# Editing a minibinder against a TIGR03089 family protein

The starting design was a helical minibinder of 91 residues, with no reliably predicted position on its target, a TIGR03089 family protein from Actinomycetes. All structures and outcomes here were computed, not measured in a lab.

The target, possibly a single domain of the protein: MTDTVTGLVLARITDYARPLFTFYDEATGERTELSGATLGNWAAKIANYLRDEIGVAPGDAVRVDLPEHWQTAAVLLGAWWAGAHVLVGDSDGEPLVAFVTRDGVNAHDADEIVVVPLDPFAMGARDLPIGVNDFGDAVRTHGDQFRPSGAGPLAVDDRTTTSVASTPTTVSDGQRVVSTRSWSTADGIVENFAAPLLAGASLVWVRGADDPRLADLASTEKADVTLT

The starting binder: GKILTREELIEKFEELFDILIDNPDEALDKTEEFLQALGLAPDDIKTIMNGFINYLLIRIDSHKINKDREEIQQNYLIDYFVEEIEEKQKQ

Computed backbone of the complex, before any changes:
Amino acid sequence: MTDTVTGLVLARITDYARPLFTFYDEATGERTELSGATLGNWAAKIANYLRDEIGVAPGDAVRVDLPEHWQTAAVLLGAWWAGAHVLVGDSDGEPLVAFVTRDGVNAHDADEIVVVPLDPFAMGARDLPIGVNDFGDAVRTHGDQFRPSGAGPLAVDDRTTTSVASTPTTVSDGQRVVSTRSWSTADGIVENFAAPLLAGASLVWVRGADDPRLADLASTEKADVTLT
Amino acid sequence: GKILTREELIEKFEELFDILIDNPDEALDKTEEFLQALGLAPDDIKTIMNGFINYLLIRIDSHKINKDREEIQQNYLIDYFVEEIEEKQKQ
């Protein structure tokens, strides 16, 4: 059984009560912080939804066309845990599920369309078209523990799980990393999201801060590294 | 069902959040009873109740959240709940 990216991330965690991912939106004032335990629970719900409700098996494609957010982090980890091949944005492939923003409901062909509202609490999107599911509604009732069946050959676009797991990083085990680096491409997801977590870091992602504010946030969060 | 002003709805949810941290089962029971008294459909009640549950899950794990951020998070949910109720009562 090949370990998933998510399995490898979770294996690095020594204290599940400590923050794993923290998200700031400076335009709204949001700060949402998820421990390894809480983010793992969301990832498990998503993985169970994908396997048990949709029928995703290792190697099946799942599209993720979402900006940086804790819900996006959960979707990526859940999809990898189910063994899914993540297709970023409009990358070629035949996804069983597309995770999109409300504005993206018509952007992709997939068996199922799931709107991720990217609000602080996964409260649900209102007024969705018929046949389009809300992220929170789709995953909330599923279990918060997951037993993986193994990774598929590809983790994200043309990157294998092994390639993602061995991606070089300057980030070290136990560091707290503040980042504004994009997840909009497969390379971005691998280098700026997966690699720090695989190295054993906790990640703080910040939207909409200028340089002085970012420095203040890095100090407040006791960041070891700031990546821009 | 009973129709409340926006201000009355906000005040009620503020009271429910005050109970929630120390007495989650009591707060959830009171919230469900309140929403039923407003005449909301079962699916709409479920949506709002899930918001309280999600708040508890994230709130419990976020030991470092300070009082100002806590207030922002509560007000986000209160505004969401009030808007949902107001929209449903127009139907």

Each design was made from, and compared with, the best one so far, called the parent.

## G51D, Q73S and E84K

The edits were G to D at position 51 in helix 3, plus Q to S at 73 and E to K at 84 in helix 4. My read on the prediction: probably a loss in affinity. Neither design had a dependable pose to explain why, and the parent stayed.

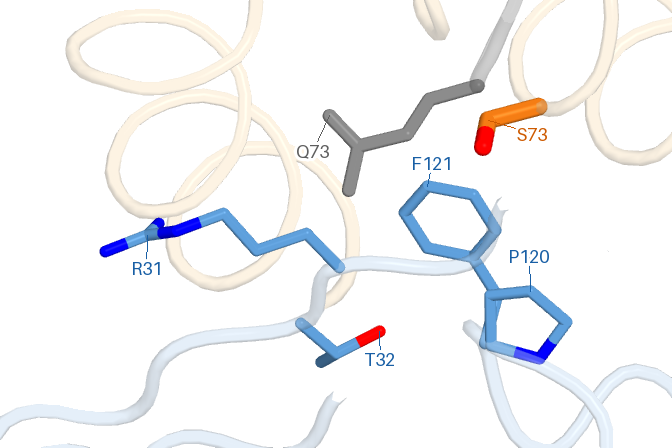
Q73S near target R31, T32 and F121, with the old side chain gray, the new one orange and target residues blue. Only one of the repeated predictions is pictured each time, with dashes for its possible hydrogen bonds; the text counts only contacts that most of the models share.

## Q73H

Next came Q to H at position 73 alone. The predicted grip neither tightened nor loosened, so the edit was set aside. H73 did hydrogen-bond to the backbone of target R31 and touch target F121, apparently too little to help on its own.

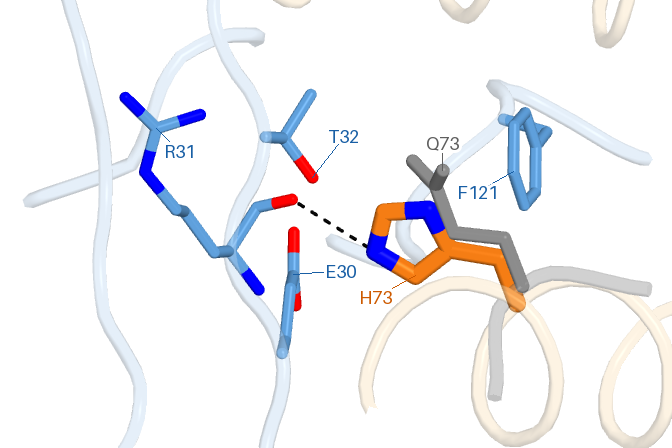
Q73H beside target E30, R31, T32 and F121.

## L57V, D61A and Y76H

This design combined L to V at position 57 and D to A at 61, in helix 3, with Y to H at 76 in helix 4. The modeling suggested looser binding, and the parent stayed. There were no trustworthy contacts to supply a reason.

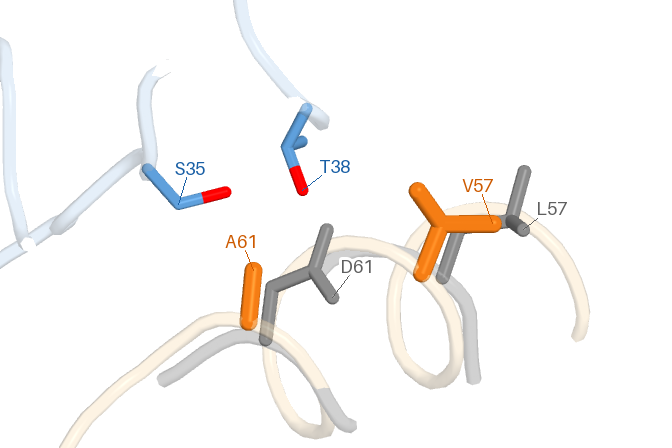
D61A and L57V near target S35 and T38.

## A37E, I58F and D68E

The still unplaced parent received A to E at position 37, I to F at 58 and D to E at 68, in helices 2, 3 and 4 respectively. I read the prediction as a large gain in affinity, and this became the parent.

The binder now had a defined pose, with F58 against target T32, L34, T38, W70 and F121. Neither glutamate made steady contact. An aromatic ring filling a largely nonpolar patch is the likeliest explanation, though that edit was never tested alone.

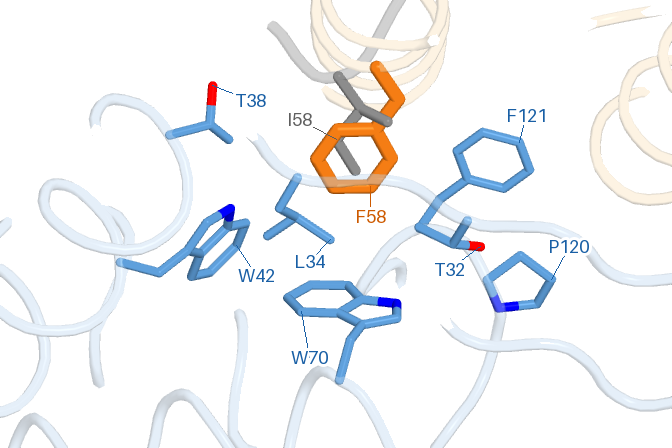
I58F among target T32, L34, T38, W70 and F121.

## Y55K, R69Y and I72F

The edits were Y to K at position 55 in helix 3, with R to Y at 69 and I to F at 72 in helix 4. Y55 had touched target F121, and I72 target G29. R69 had lain against target Y24 and R31, forming a salt bridge to E26 and a hydrogen bond to the G29 backbone.

The predicted grip loosened sharply, and the parent stayed. No reliable pose remained, perhaps because an aromatic contact and a polar anchor went together.

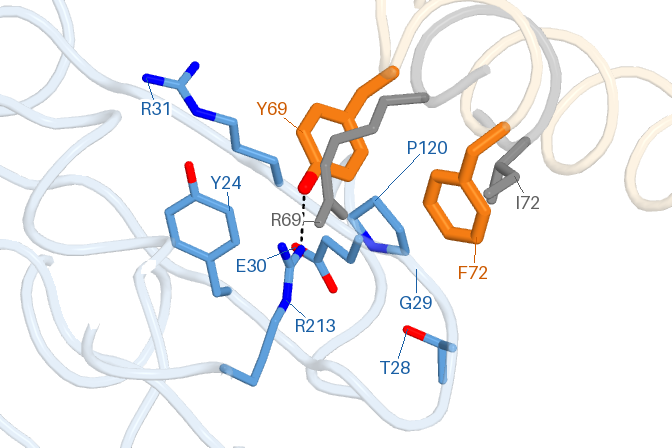
R69Y and I72F near target Y24, G29 and R31.

## Q73H on a different parent

Q to H at position 73 returned, with Q73 now touching target F121 and hydrogen-bonding to the target's R31 backbone. The modeled complex suggested tighter binding, and the edit was kept.

H73 preserved both contacts and added packing against target E30 and R31. Binder Y80 gained a hydrogen bond to the target's G124 backbone, although binder F58 lost some packing. The flat histidine ring may pay off only once the binder is seated.

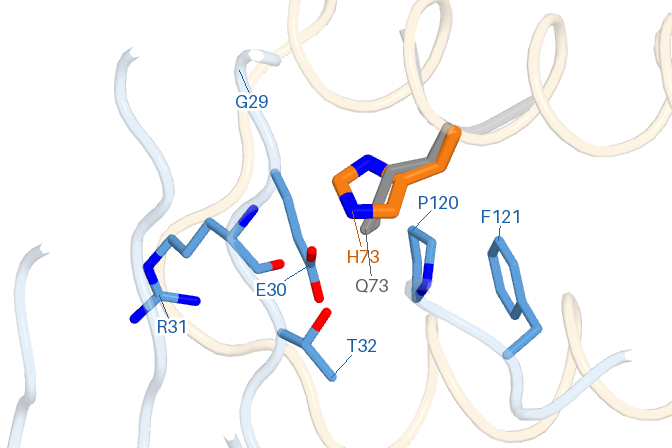
Q73H among target E30, R31 and F121.

## S62Y and L77F

S to Y at position 62 changed a loop residue that grazed target R31 and E33, while L to F at 77 changed a helix 4 residue resting on target F121 and M123. My read: probably a large loss in predicted affinity, so neither was kept. The pose became uncertain, possibly because one or both rings lacked room.

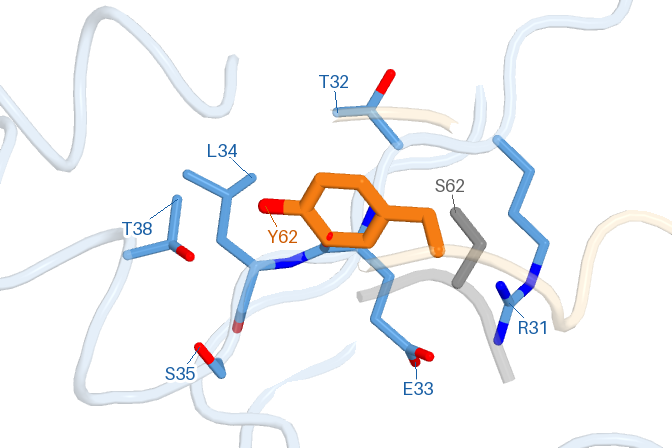
S62Y laid onto the parent's pose, near target R31 and E33.

## N54M, D61E and E83L

The edits were N to M at position 54, D to E at 61 and E to L at 83. N54 had touched target F121, and E83 had brushed target R126. D61 had sat against target L34 and S35, hydrogen-bonding to S35 and T38.

The computed grip hardly changed, and the parent stayed. E61 kept those hydrogen bonds, suggesting that either carboxylate can serve, while M54 and L83 made only glancing contact.

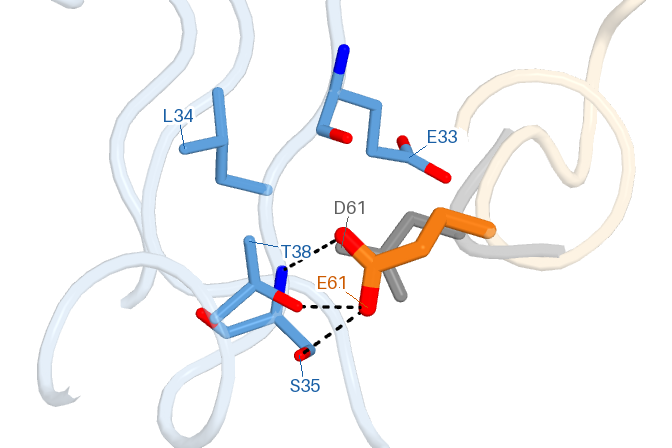
D61E beside target L34, S35 and T38.

## D61M, R69Q and F81L

D to M at position 61 and R to Q at 69 altered the partners of target S35 and E26, while F to L at 81 changed a residue skimming target M123. The modeling suggested much looser binding, and the edits were dropped. The binder lost its defined position, plausibly because methionine cannot replace the carboxylate's hydrogen bonds and glutamine cannot form a salt bridge.

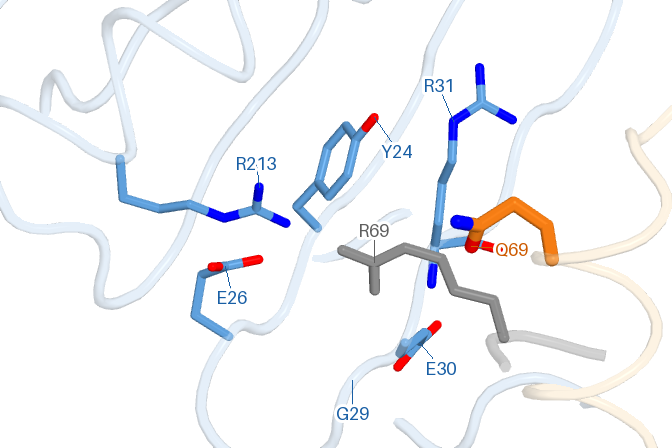
R69Q near target Y24, E26 and R213.

## L57I

L to I at position 57 changed a helix 3 residue with no steady target contact. I read the prediction as a probable gain in affinity, and the edit was carried forward. I57 just reached target T38, and the backbone of binder Y80 gained a hydrogen bond to target R126. Branching closer to the backbone may have subtly adjusted how the helices sat.

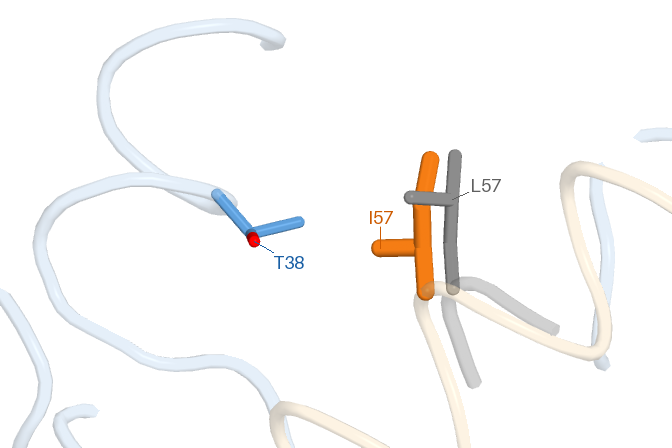
L57I beside target T38.

## D61S and K64L

D to S at position 61 shortened the partner of target S35 and T38. K to L at 64 changed a loop residue that hydrogen-bonded with target R31 and T220, close to the like charge of target K222.

The predicted grip loosened greatly, and the parent stayed. L64 rested on target R31 and neighboring loop residues gained hydrogen bonds, but S61 merely grazed target E33. Losing the aspartate's network was the likely cost.

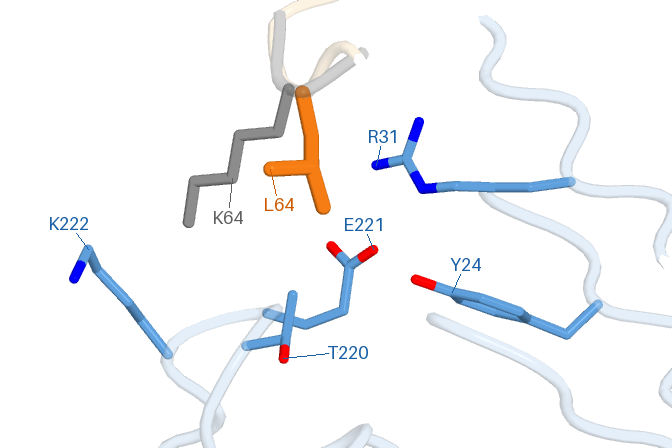
K64L near target R31, T220 and K222.

## D61K, Y76L and L77Y

The edits were D to K at position 61, Y to L at 76 and L to Y at 77. D61 had held target S35 and T38, and L77 had touched target F121 and M123. Y76 had covered target D119, P120 and F121, hydrogen-bonding to D119.

The modeling suggested far weaker binding, and nothing was kept. With three contact residues changed and no dependable pose, the cause could not be isolated.

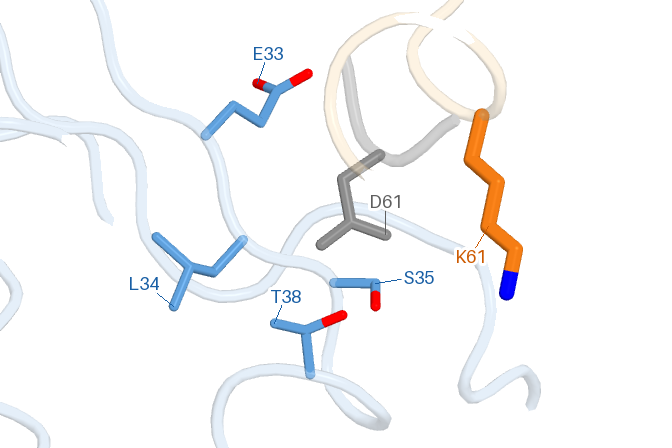
D61K laid onto the parent's pose, near target S35 and T38.

## I72A and E84L

I to A at position 72 trimmed the residue on target G29, and E to L at 84 replaced a salt-bridge partner of target R126. My read on the prediction: probably a large loss in affinity, leaving the parent in place.

A72 made no steady contact, and L84 only brushed target R126. The binder shifted, meeting target R140 while its Y55 and D61 lost contacts. The original pair may have helped hold the whole interface in register.

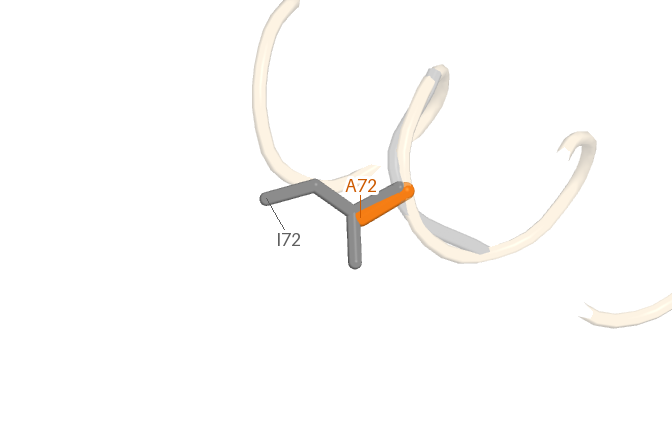
I72A, with the old binder laid onto the new pose and no target residue close enough to draw.

## I3R, Y55F and K64L

This design combined I to R at position 3, which had no steady contact, Y to F at 55, on target F121, and K to L at 64, near target T220 and K222. The predicted grip tightened, making this the parent.

R3 stayed unengaged, F55 kept its contact, and L64 lay against target R31 and T220. Removing a positive charge near target K222 may have outweighed the lost hydrogen bonds. The result also pointed to S61 as the problem when L64 was tried earlier.

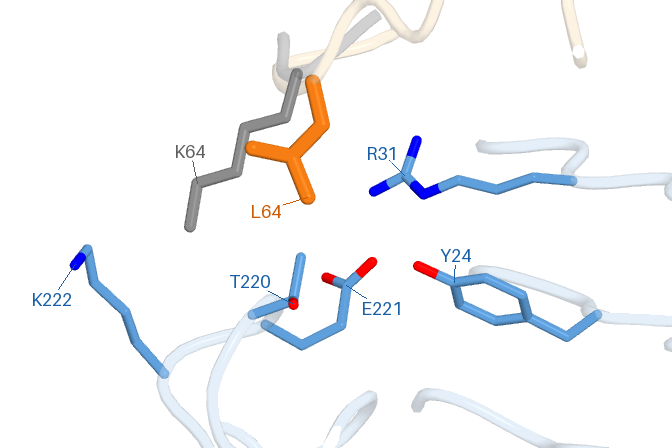
K64L among target Y24, R31, T220 and K222.

## E84W

E to W at position 84 replaced a glutamate that both touched target R126 and paired with its charge. The modeled complex suggested looser binding, and the edit was dropped. W84 still touched the arginine, but the salt bridge was gone and binder F58 lost packing. Charge seemed to matter more here than bulk.

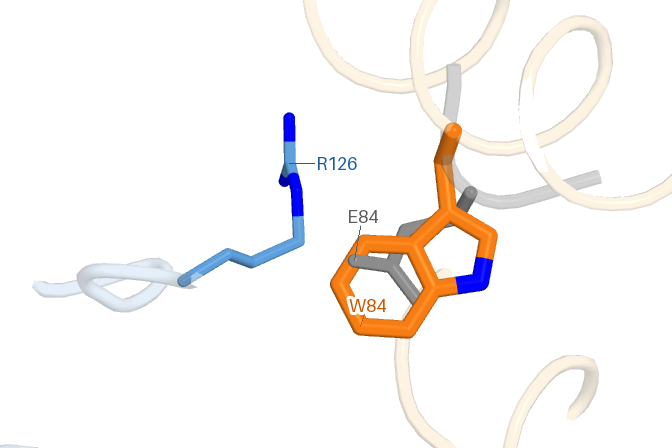
E84W beside target R126.

## G51W, Y76V and E84D

The edits were G to W at position 51, which skimmed target M123, Y to V at 76, over target D119 to F121, and E to D at 84, paired with target R126. I read the prediction as a large loss in affinity, and the parent stayed. No reliable pose emerged, so added bulk, the missing ring or the shorter acid could each have contributed.

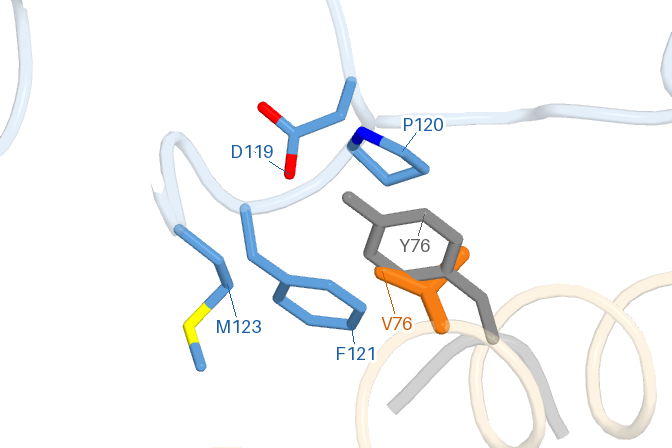
Y76V near target D119, P120, F121 and M123.

## Y76V and E83W

Y to V at position 76, over the same target loop, was now paired with E to W at 83, which in this parent formed a salt bridge with target R126. The predicted grip loosened sharply, and neither edit was kept. The pose was again uncertain. Valine may be too small to cover that loop, though the lost charge could also have mattered.

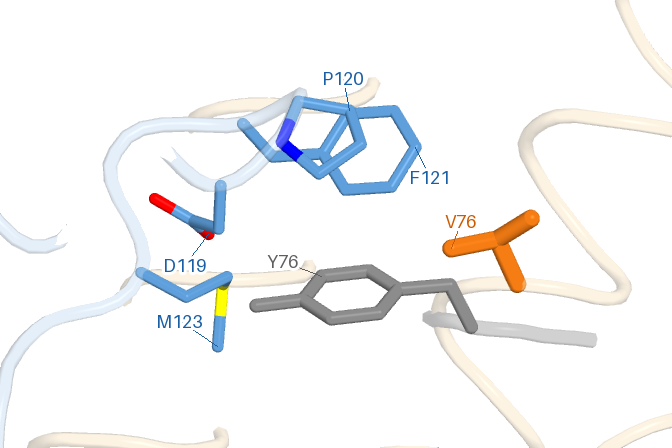
Y76V beside target D119, P120 and F121.

## N54T and Y76F

N to T at position 54 and Y to F at 76 changed residues that hydrogen-bonded to the target's F121 backbone and D119, respectively. The modeled complex suggested tighter binding, and both were kept.

T54 leaned on target F121 and hydrogen-bonded to target R140. F76 still covered target D119, P120 and F121, suggesting that the ring mattered more than its hydroxyl. Neither edit was tested alone.

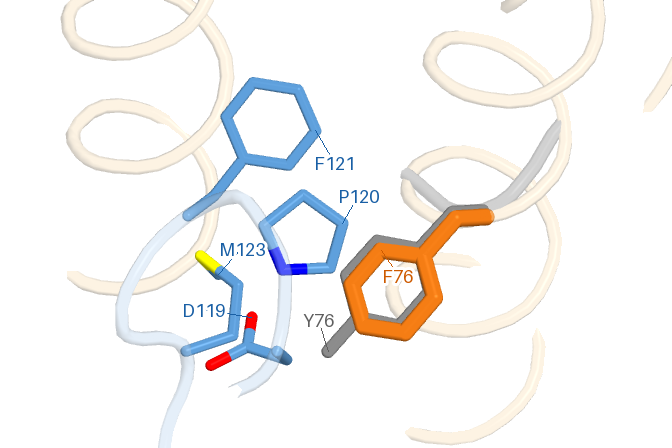
Y76F against target D119, P120 and F121.

## What the predictions favor

That design was the best overall, with a confident pose and far stronger predicted binding than the start.

Its sequence: GKRLTREELIEKFEELFDILIDNPDEALDKTEEFLQELGLAPDDIKTIMNGFITFLIFRIDSHLINKEREEIHQNFLIDYFVEEIEEKQKQ

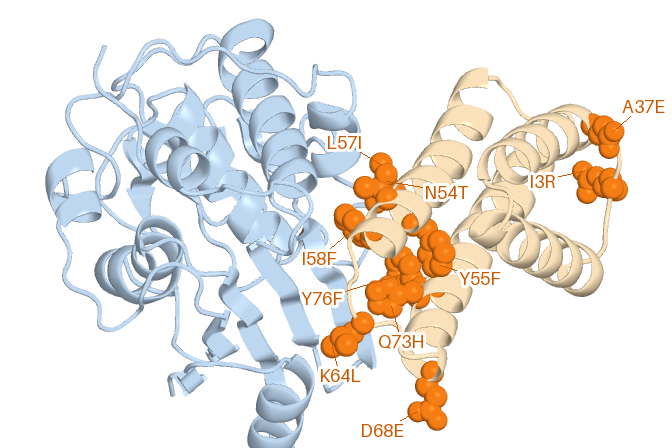
The whole final complex, with the target pale blue, the binder pale orange and side chains that differ from the start as orange spheres.

The predictions favor surrounding target F121 with helices 3 and 4. On the binder, that means aromatic rings at 55, 58 and 76, leucine at 77, histidine at 73 and threonine at 54. Isoleucine suits position 57, and leucine fits at 64, near the target's positive charges.

They also favor polar anchors around that core: a carboxylate at 61 for target S35 and T38, arginine at 69 for target E26, and glutamate at 84 for target R126. Binder position 83 appeared more forgiving.

Although most of the evidence came from combined edits, the predictions argue against removing those anchors, losing the ring at 55 or 76, resizing the isoleucine at 72, or putting bulky aromatics at 62 and 77.